Q: The target is a 2Fe-2S ferredoxin from Sutterellaceae.

Target sequence: MPFVTILPNEKLCPQGAKIEVKTGEKLAQSLNKAGINLPHACEYNCACATCHVIVKEGFESLGEPSDDEYDQLDNAFGATSESRLACQTVMGDKDITIEIPKNNRNLVNE

Starting minibinder: PSMEEIKREVGDEEIFEKMRIRFVMRQSFAQGKSPKDIVINPADFARFVRENYDWFVRRFGPQ

Predicted structure:
């Protein structure tokens, strides 16, 4: 069973976390079960980018984003080539490491 | 073509960056490599730009 390592995030997991997840499970749902509640302005319906995470390790093991996810990521401020929407990200067979953006800090000084 | 020439041809730096990000993500999945290990081939990127420019301009460009 793959693991997700969550880098420390002051508000959601101050010392980070490592959780066991199931292949095929949506990343946002796995995080919620572990008590890590990402922003979800659109209720995880792929209509916003508030569940934005950055996959630091294992990015290529995840399923490729759908066109809908790509479209929402294009609107995510501070998105990189490692960005995913947790509500749309389906776990593959390998471990991943994610960083949860805090308060859109990458966008503070536009 | 070079990346700088492609950037100049696109004209809008924001649209160029959005296209570059998506191209790198697609290459990551196509090659089975981390995005940070992708080396962009400018000729391949130029083809991607030609094929997708109108779509990106329609969504993010001035009307």
């Amino acid at each position: 069973m793959p693991f997700v390592t969550i880098l420390p995030n002051e508000k959601l997991c101050p010392q980070g976390a490592k959780i066991e997840v199931k292949t095929g499970e949506k990343l946002a749902q796995s995080l919620n079960k572990a008590g890590i509640n990402l922003p979800h302005a659109c209720e995880y319906n792929c209509a916003c980018a508030t569940c934005h995470v950055i996959v630091k390790e294992g990015f290529e093991s995840l399923g490729e984003p759908s066109d809908d996810e790509y479209d929402q990521l294009d609107n995510a401020f501070g998105a990189t080539s490692e960005s995913r929407l947790a509500c749309q990200t389906v776990m593959g067979d390998k471990d991943i490491t994610i960083e949860i953006p805090k308060n859109n800090r990458n966008l503070v000084n536009e | 073509p070079s990346m700088e020439e492609i950037k100049r041809e696109v004209g809008d730096e924001e649209i160029f960056e959005k296209m570059r990000i998506r191209f790198v993500m697609r290459q990551s999945f196509a090659q089975g490599k981390s995005p940070k290990d992708i080396v962009i081939n400018p000729a391949d990127f130029a083809r991607f730009v030609r094929e997708n420019y109108d779509w990106f301009v329609r969504r993010f460009g001035p009307q």

A: Every structure and binding outcome here comes from computation, not from experiment.

Q: True or false: the binder replacements F29Y and P35R would cost it some predicted binding.

A: True, a great deal is lost. In the starting design, the binder's F29, on helix 2, lies against target F59, E60 and G63 to P65, while its loop residue P35 rests on target F59, S81 and E82. With both replaced, no reliable pose emerges. The larger side chains may crowd this patch, though neither can be blamed alone. The start remains the incumbent.

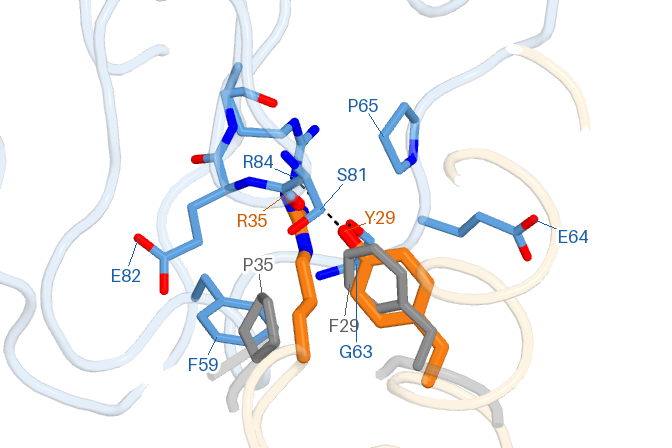
F29Y and P35R near target F59, P65 and E82, with old side chains gray, new ones orange and target residues blue. Throughout, dashed lines are the polar contacts of just the one model drawn; the description keeps to bonds found in a majority of the models.

Q: Would you expect P35M with R59K to loosen the binder's hold?

A: Yes, the predicted hold loosens sharply, again without a trustworthy pose. The pair removes the rigid proline and changes the helix 3 arginine touching target D71. Lysine keeps the charge, which makes the proline a plausible suspect, but that is only an inference.

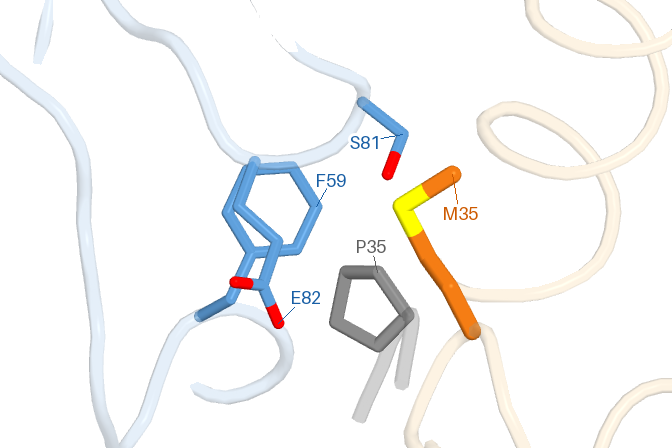
P35M beside target F59, S81 and E82.

Q: Comment on whether F56Y favours or disfavours binding.

A: It strongly favours predicted binding. The binder's F56, on helix 3, only grazes target D74. Tyrosine sits against that aspartate and hydrogen bonds to it, its hydroxyl offering a donor that phenylalanine lacks. The binder's R59 also gains a salt bridge to D74 and a hydrogen bond to the target's D71 backbone, and its R26 meets target Y70. This design becomes the incumbent.

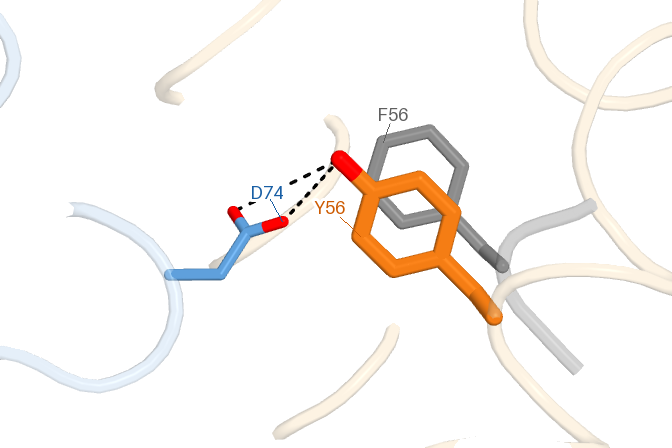
F56Y beside target D74.

Q: K33P with F60T: keep or toss, binding-wise?

A: Toss; predicted binding is far worse. The binder's F60, on helix 3, covers target D74 and N75, whereas threonine makes no lasting contact, and the new hydrogen bond from binder Y56 disappears. Loop residue K33 has only a faint contact with target E60 to lose. The missing ring may explain the drop, although proline could also distort the loop.

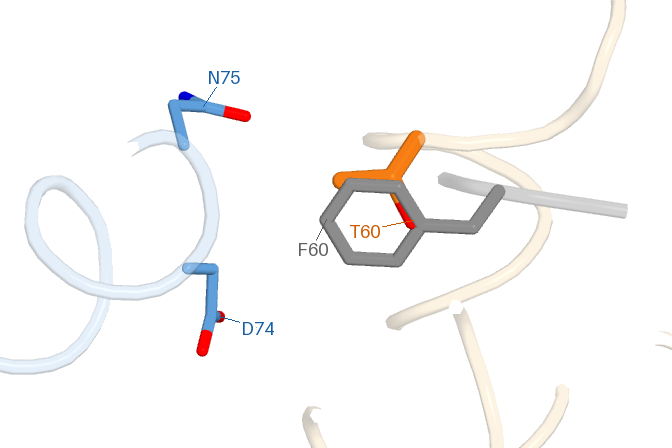
F60T with target D74 and N75.

Q: True or false: E13P would cost the binder some binding.

A: False; predicted binding is essentially retained. Neither glutamate nor proline at this helix 2 position touches the target consistently, which probably explains the tolerance. The binder's K36 loses a contact with target E82, at no evident cost. The incumbent stays.

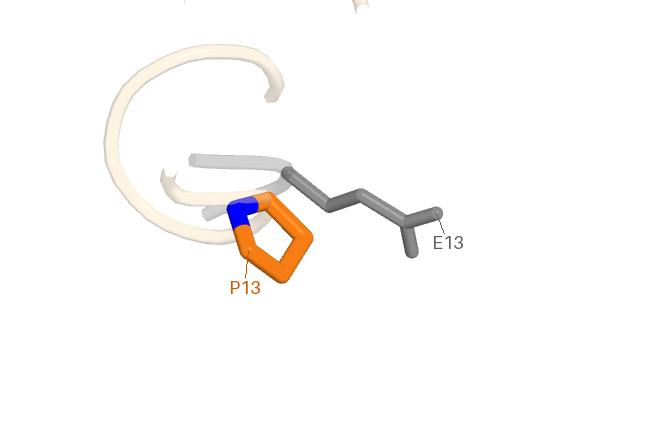
E13P, with no target residue near enough to draw.

Q: Would you expect F29W with P35F to loosen the hold?

A: Yes, severely in the prediction, which finds no dependable pose. The binder's original F29 and P35 both lean on target F59, and two bulkier aromatic groups may not fit around it. Hydrophobic character alone seems insufficient here.

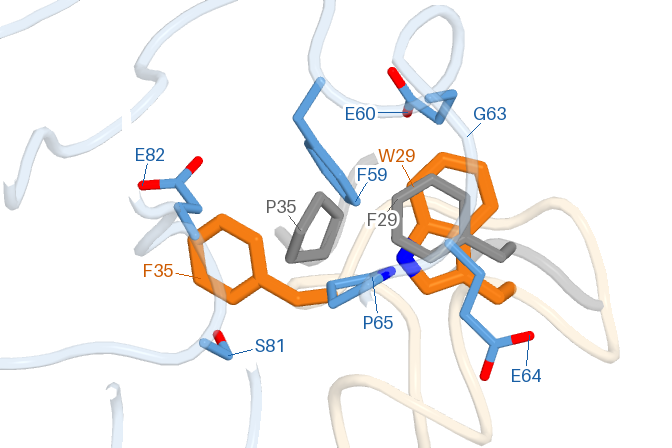
F29W and P35F around target F59, P65, S81 and E82.

Q: Comment on whether F29L with S34I favours or disfavours binding.

A: The pair heavily disfavours predicted binding. Leucine keeps most of the phenylalanine's partners but misses target G63, and binder loop position 34 merely brushes target E60 either way. The binder's K36 also loses its hydrogen bond to the target's K56 backbone and its packing against E82. A flat ring may fit this surface better, or isoleucine may disturb the loop.

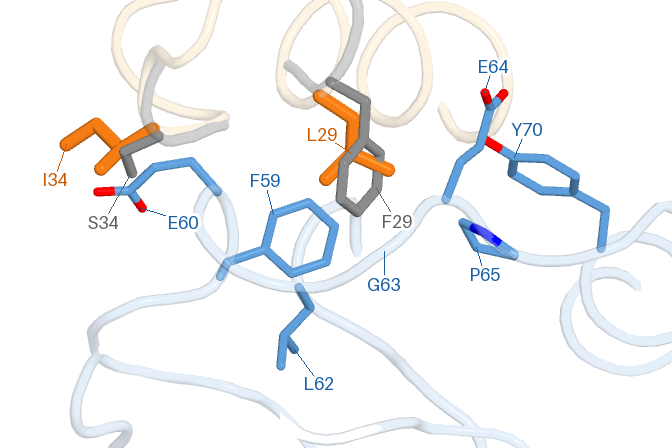
F29L and S34I near target F59, E60 and G63 to P65.

Q: R59E with F60L: keep or toss?

A: Toss; computed binding worsens. The binder's R59 forms salt bridges with target D71 and D74, and glutamate, which those acids should repel, makes no stable contact. Leucine likewise gives up the F60 contacts with target D74 and N75, and binder Y56 leaves D74. Either replacement could contribute.

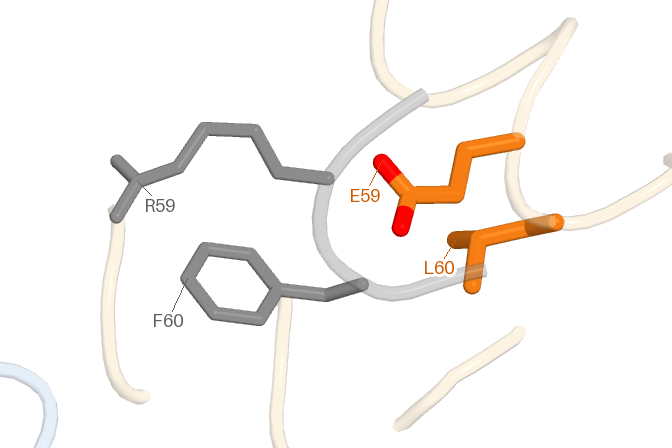
R59E and F60L, with the old binder overlaid on the new pose and no target residue close enough to draw.

Q: True or false: F29Q with W55K would cost some binding.

A: True, predicted binding is lost. Of the broad patch under the binder's F29, glutamine reaches only target E64. On helix 3, lysine trades the tryptophan's packing against target D71 for a salt bridge, which may offset some damage. The drop is milder than in the F29L round despite the poorer coverage, so lost contacts alone do not set its size.

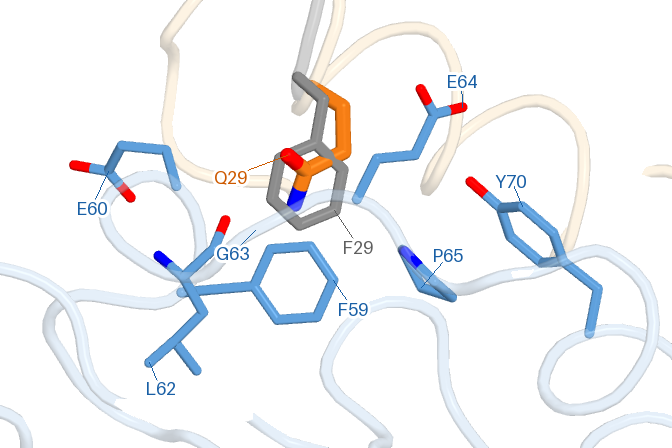
F29Q near target F59, E64 and P65.

Q: Would you expect K36N to loosen the hold?

A: No, the modelled hold is about the same. In the binder's loop, lysine hydrogen bonds to the target's K56 backbone and forms a salt bridge with its E82. Asparagine makes just a hydrogen bond to E82, so a positive charge appears dispensable here. The incumbent keeps its lysine.

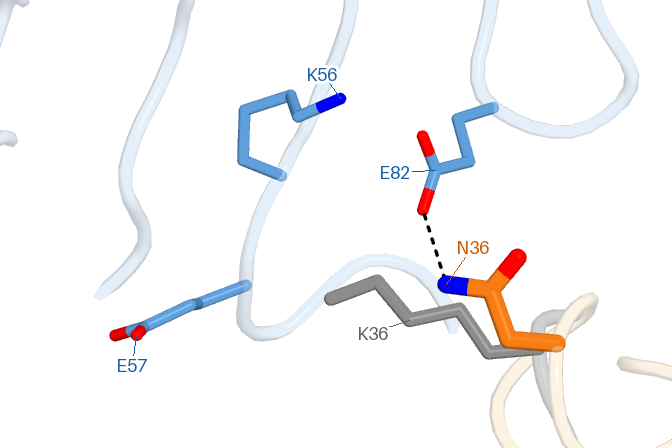
K36N with target K56, E57 and E82.

Q: Comment on whether R22K with K33T favours or disfavours binding.

A: It disfavours predicted binding. Yet lysine at binder position 22, on helix 2, preserves the arginine's contact with target Y70 and its salt bridges to D71 and D74, while position 33 still skims target E60. Elsewhere, binder F60 loses target N75 and binder I21 gains target S81. The contacts do not clearly explain the decline.

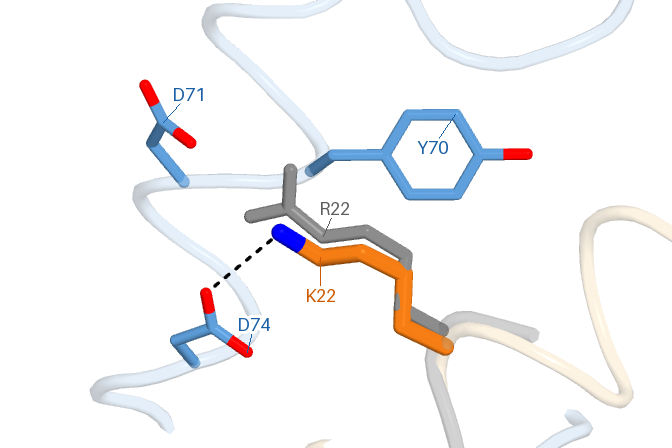
R22K with target Y70, D71 and D74.

Q: K33H with W55Y: keep or toss?

A: Keep; predicted binding improves. Like tryptophan, tyrosine at binder position 55 lies against target D71, but it adds a hydrogen bond, and binder R59 gains packing against target D74. Histidine, like lysine, hardly touches target E60. The tyrosine is the likelier cause, though it is not tested alone. Both replacements join F56Y in the new incumbent.

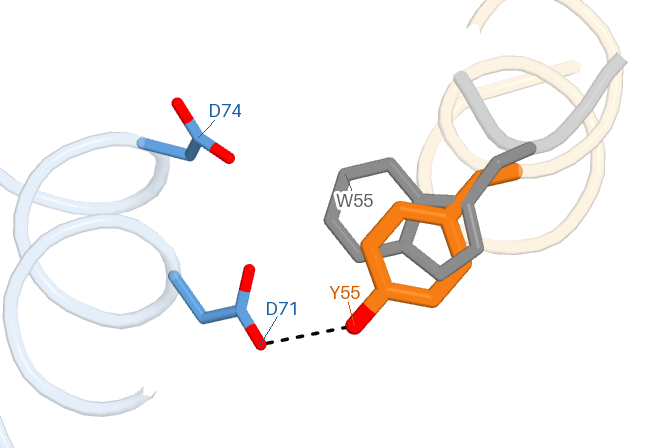
W55Y near target D71 and D74.

Q: True or false: F29L with F60M would cost some binding.

A: True, and the predicted loss is large. Leucine misses target G63 and P65, and methionine only glances off target D74 and N75. The hydrogen bond from binder Y56 to D74 goes too. Both side chains stay hydrophobic, suggesting that ring shape matters at one or both sites.

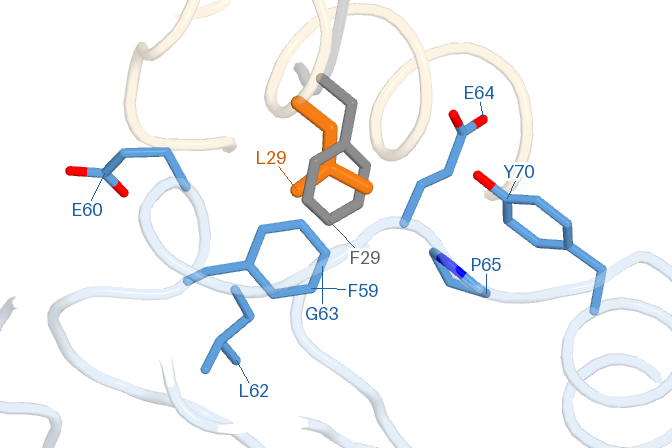
F29L near target F59, G63 and P65.

Q: Would you expect K36R with F60N to loosen the hold?

A: Yes, the computed hold is much looser. Arginine reproduces the lysine's contacts with target K56, E57 and E82, whereas asparagine abandons target D74 and N75. The binder's K18 also loses its hydrogen bond to the D74 backbone. Since position 36 tolerates even asparagine, losing the binder's F60 is the more probable cause.

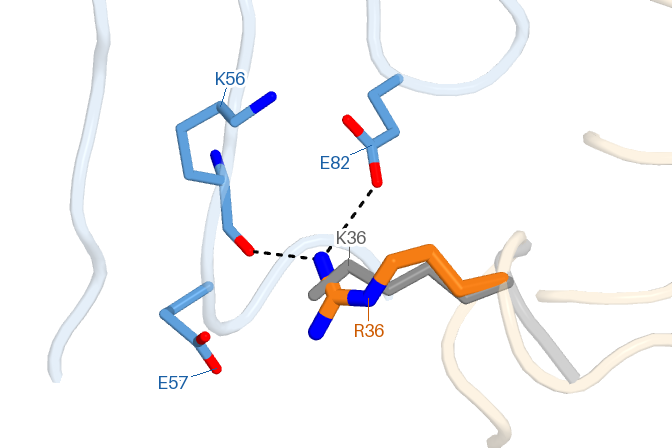
K36R with target K56, E57 and E82.

Q: Comment on whether M25E favours or disfavours binding.

A: It does neither in the prediction. The binder's M25, on helix 2, nestles among target F59, Y70, L73 and S81, and glutamate keeps all but L73. Its aliphatic stem may supply enough packing, although the contacts do not show why an added negative charge is tolerated on this acidic surface. The incumbent retains methionine.

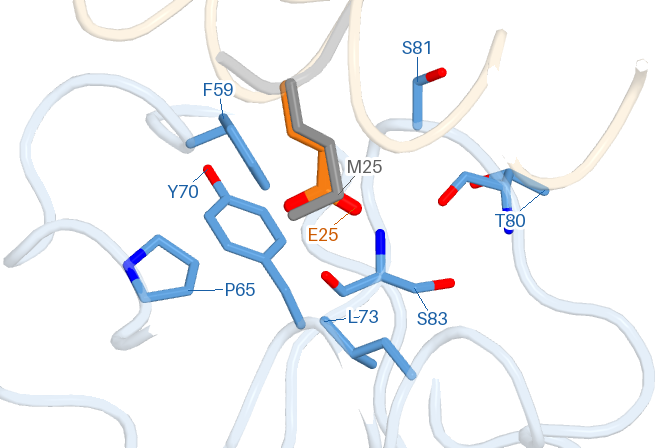
M25E among target F59, Y70, L73 and S81.

Q: V24T with R59H: keep or toss?

A: Toss; predicted binding falls steeply. On helix 2, threonine touches target S81 just as valine does. Histidine, shorter than arginine and mostly uncharged, loses the salt bridges to target D71 and D74 and the hydrogen bond to the D71 backbone. Binder Y55 also stops packing against D71, and binder K36 loses target E82. R59H is the likelier explanation, though it is not isolated.

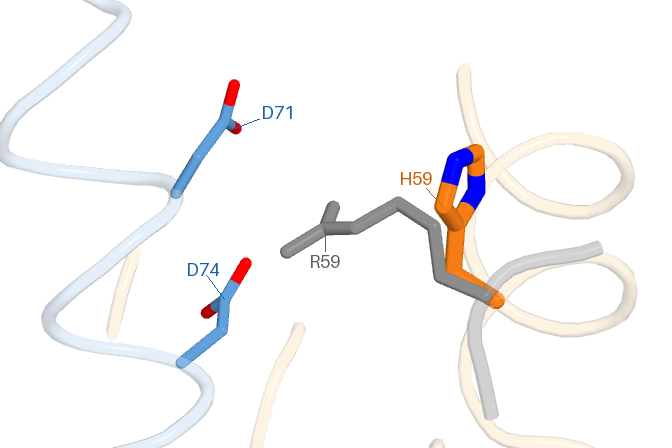
R59H with target D71 and D74.

Q: Which design is best overall?

A: The incumbent carrying K33H, W55Y and F56Y. It is predicted to bind far better than the start, with a confidently modelled interface.

Final sequence: PSMEEIKREVGDEEIFEKMRIRFVMRQSFAQGHSPKDIVINPADFARFVRENYDYYVRRFGPQ

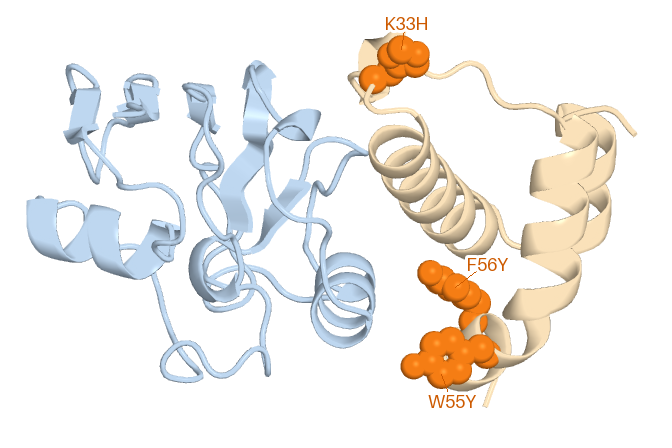
The final complex, target pale blue and binder pale orange, with side chains that differ from the start as orange spheres.

Q: What does this target want from a binder?

A: The predictions favour surrounding target D71 and D74 with hydrogen bond donors and positive charge: arginine at binder positions 22 and 59, and tyrosine at 55 and 56. Y56 has the clearest support, being a gain from a single replacement. They also favour phenylalanine at binder position 60, against target D74 and N75, and phenylalanine at 29 with proline at 35, around target F59.

Binder positions 13, 25 and 36 each tolerate a very different side chain. The predictions argue against extra bulk at 29 and 35, non-aromatic side chains at 29 or 60, and giving up arginine at 22 or 59, though all those warnings rest on paired replacements.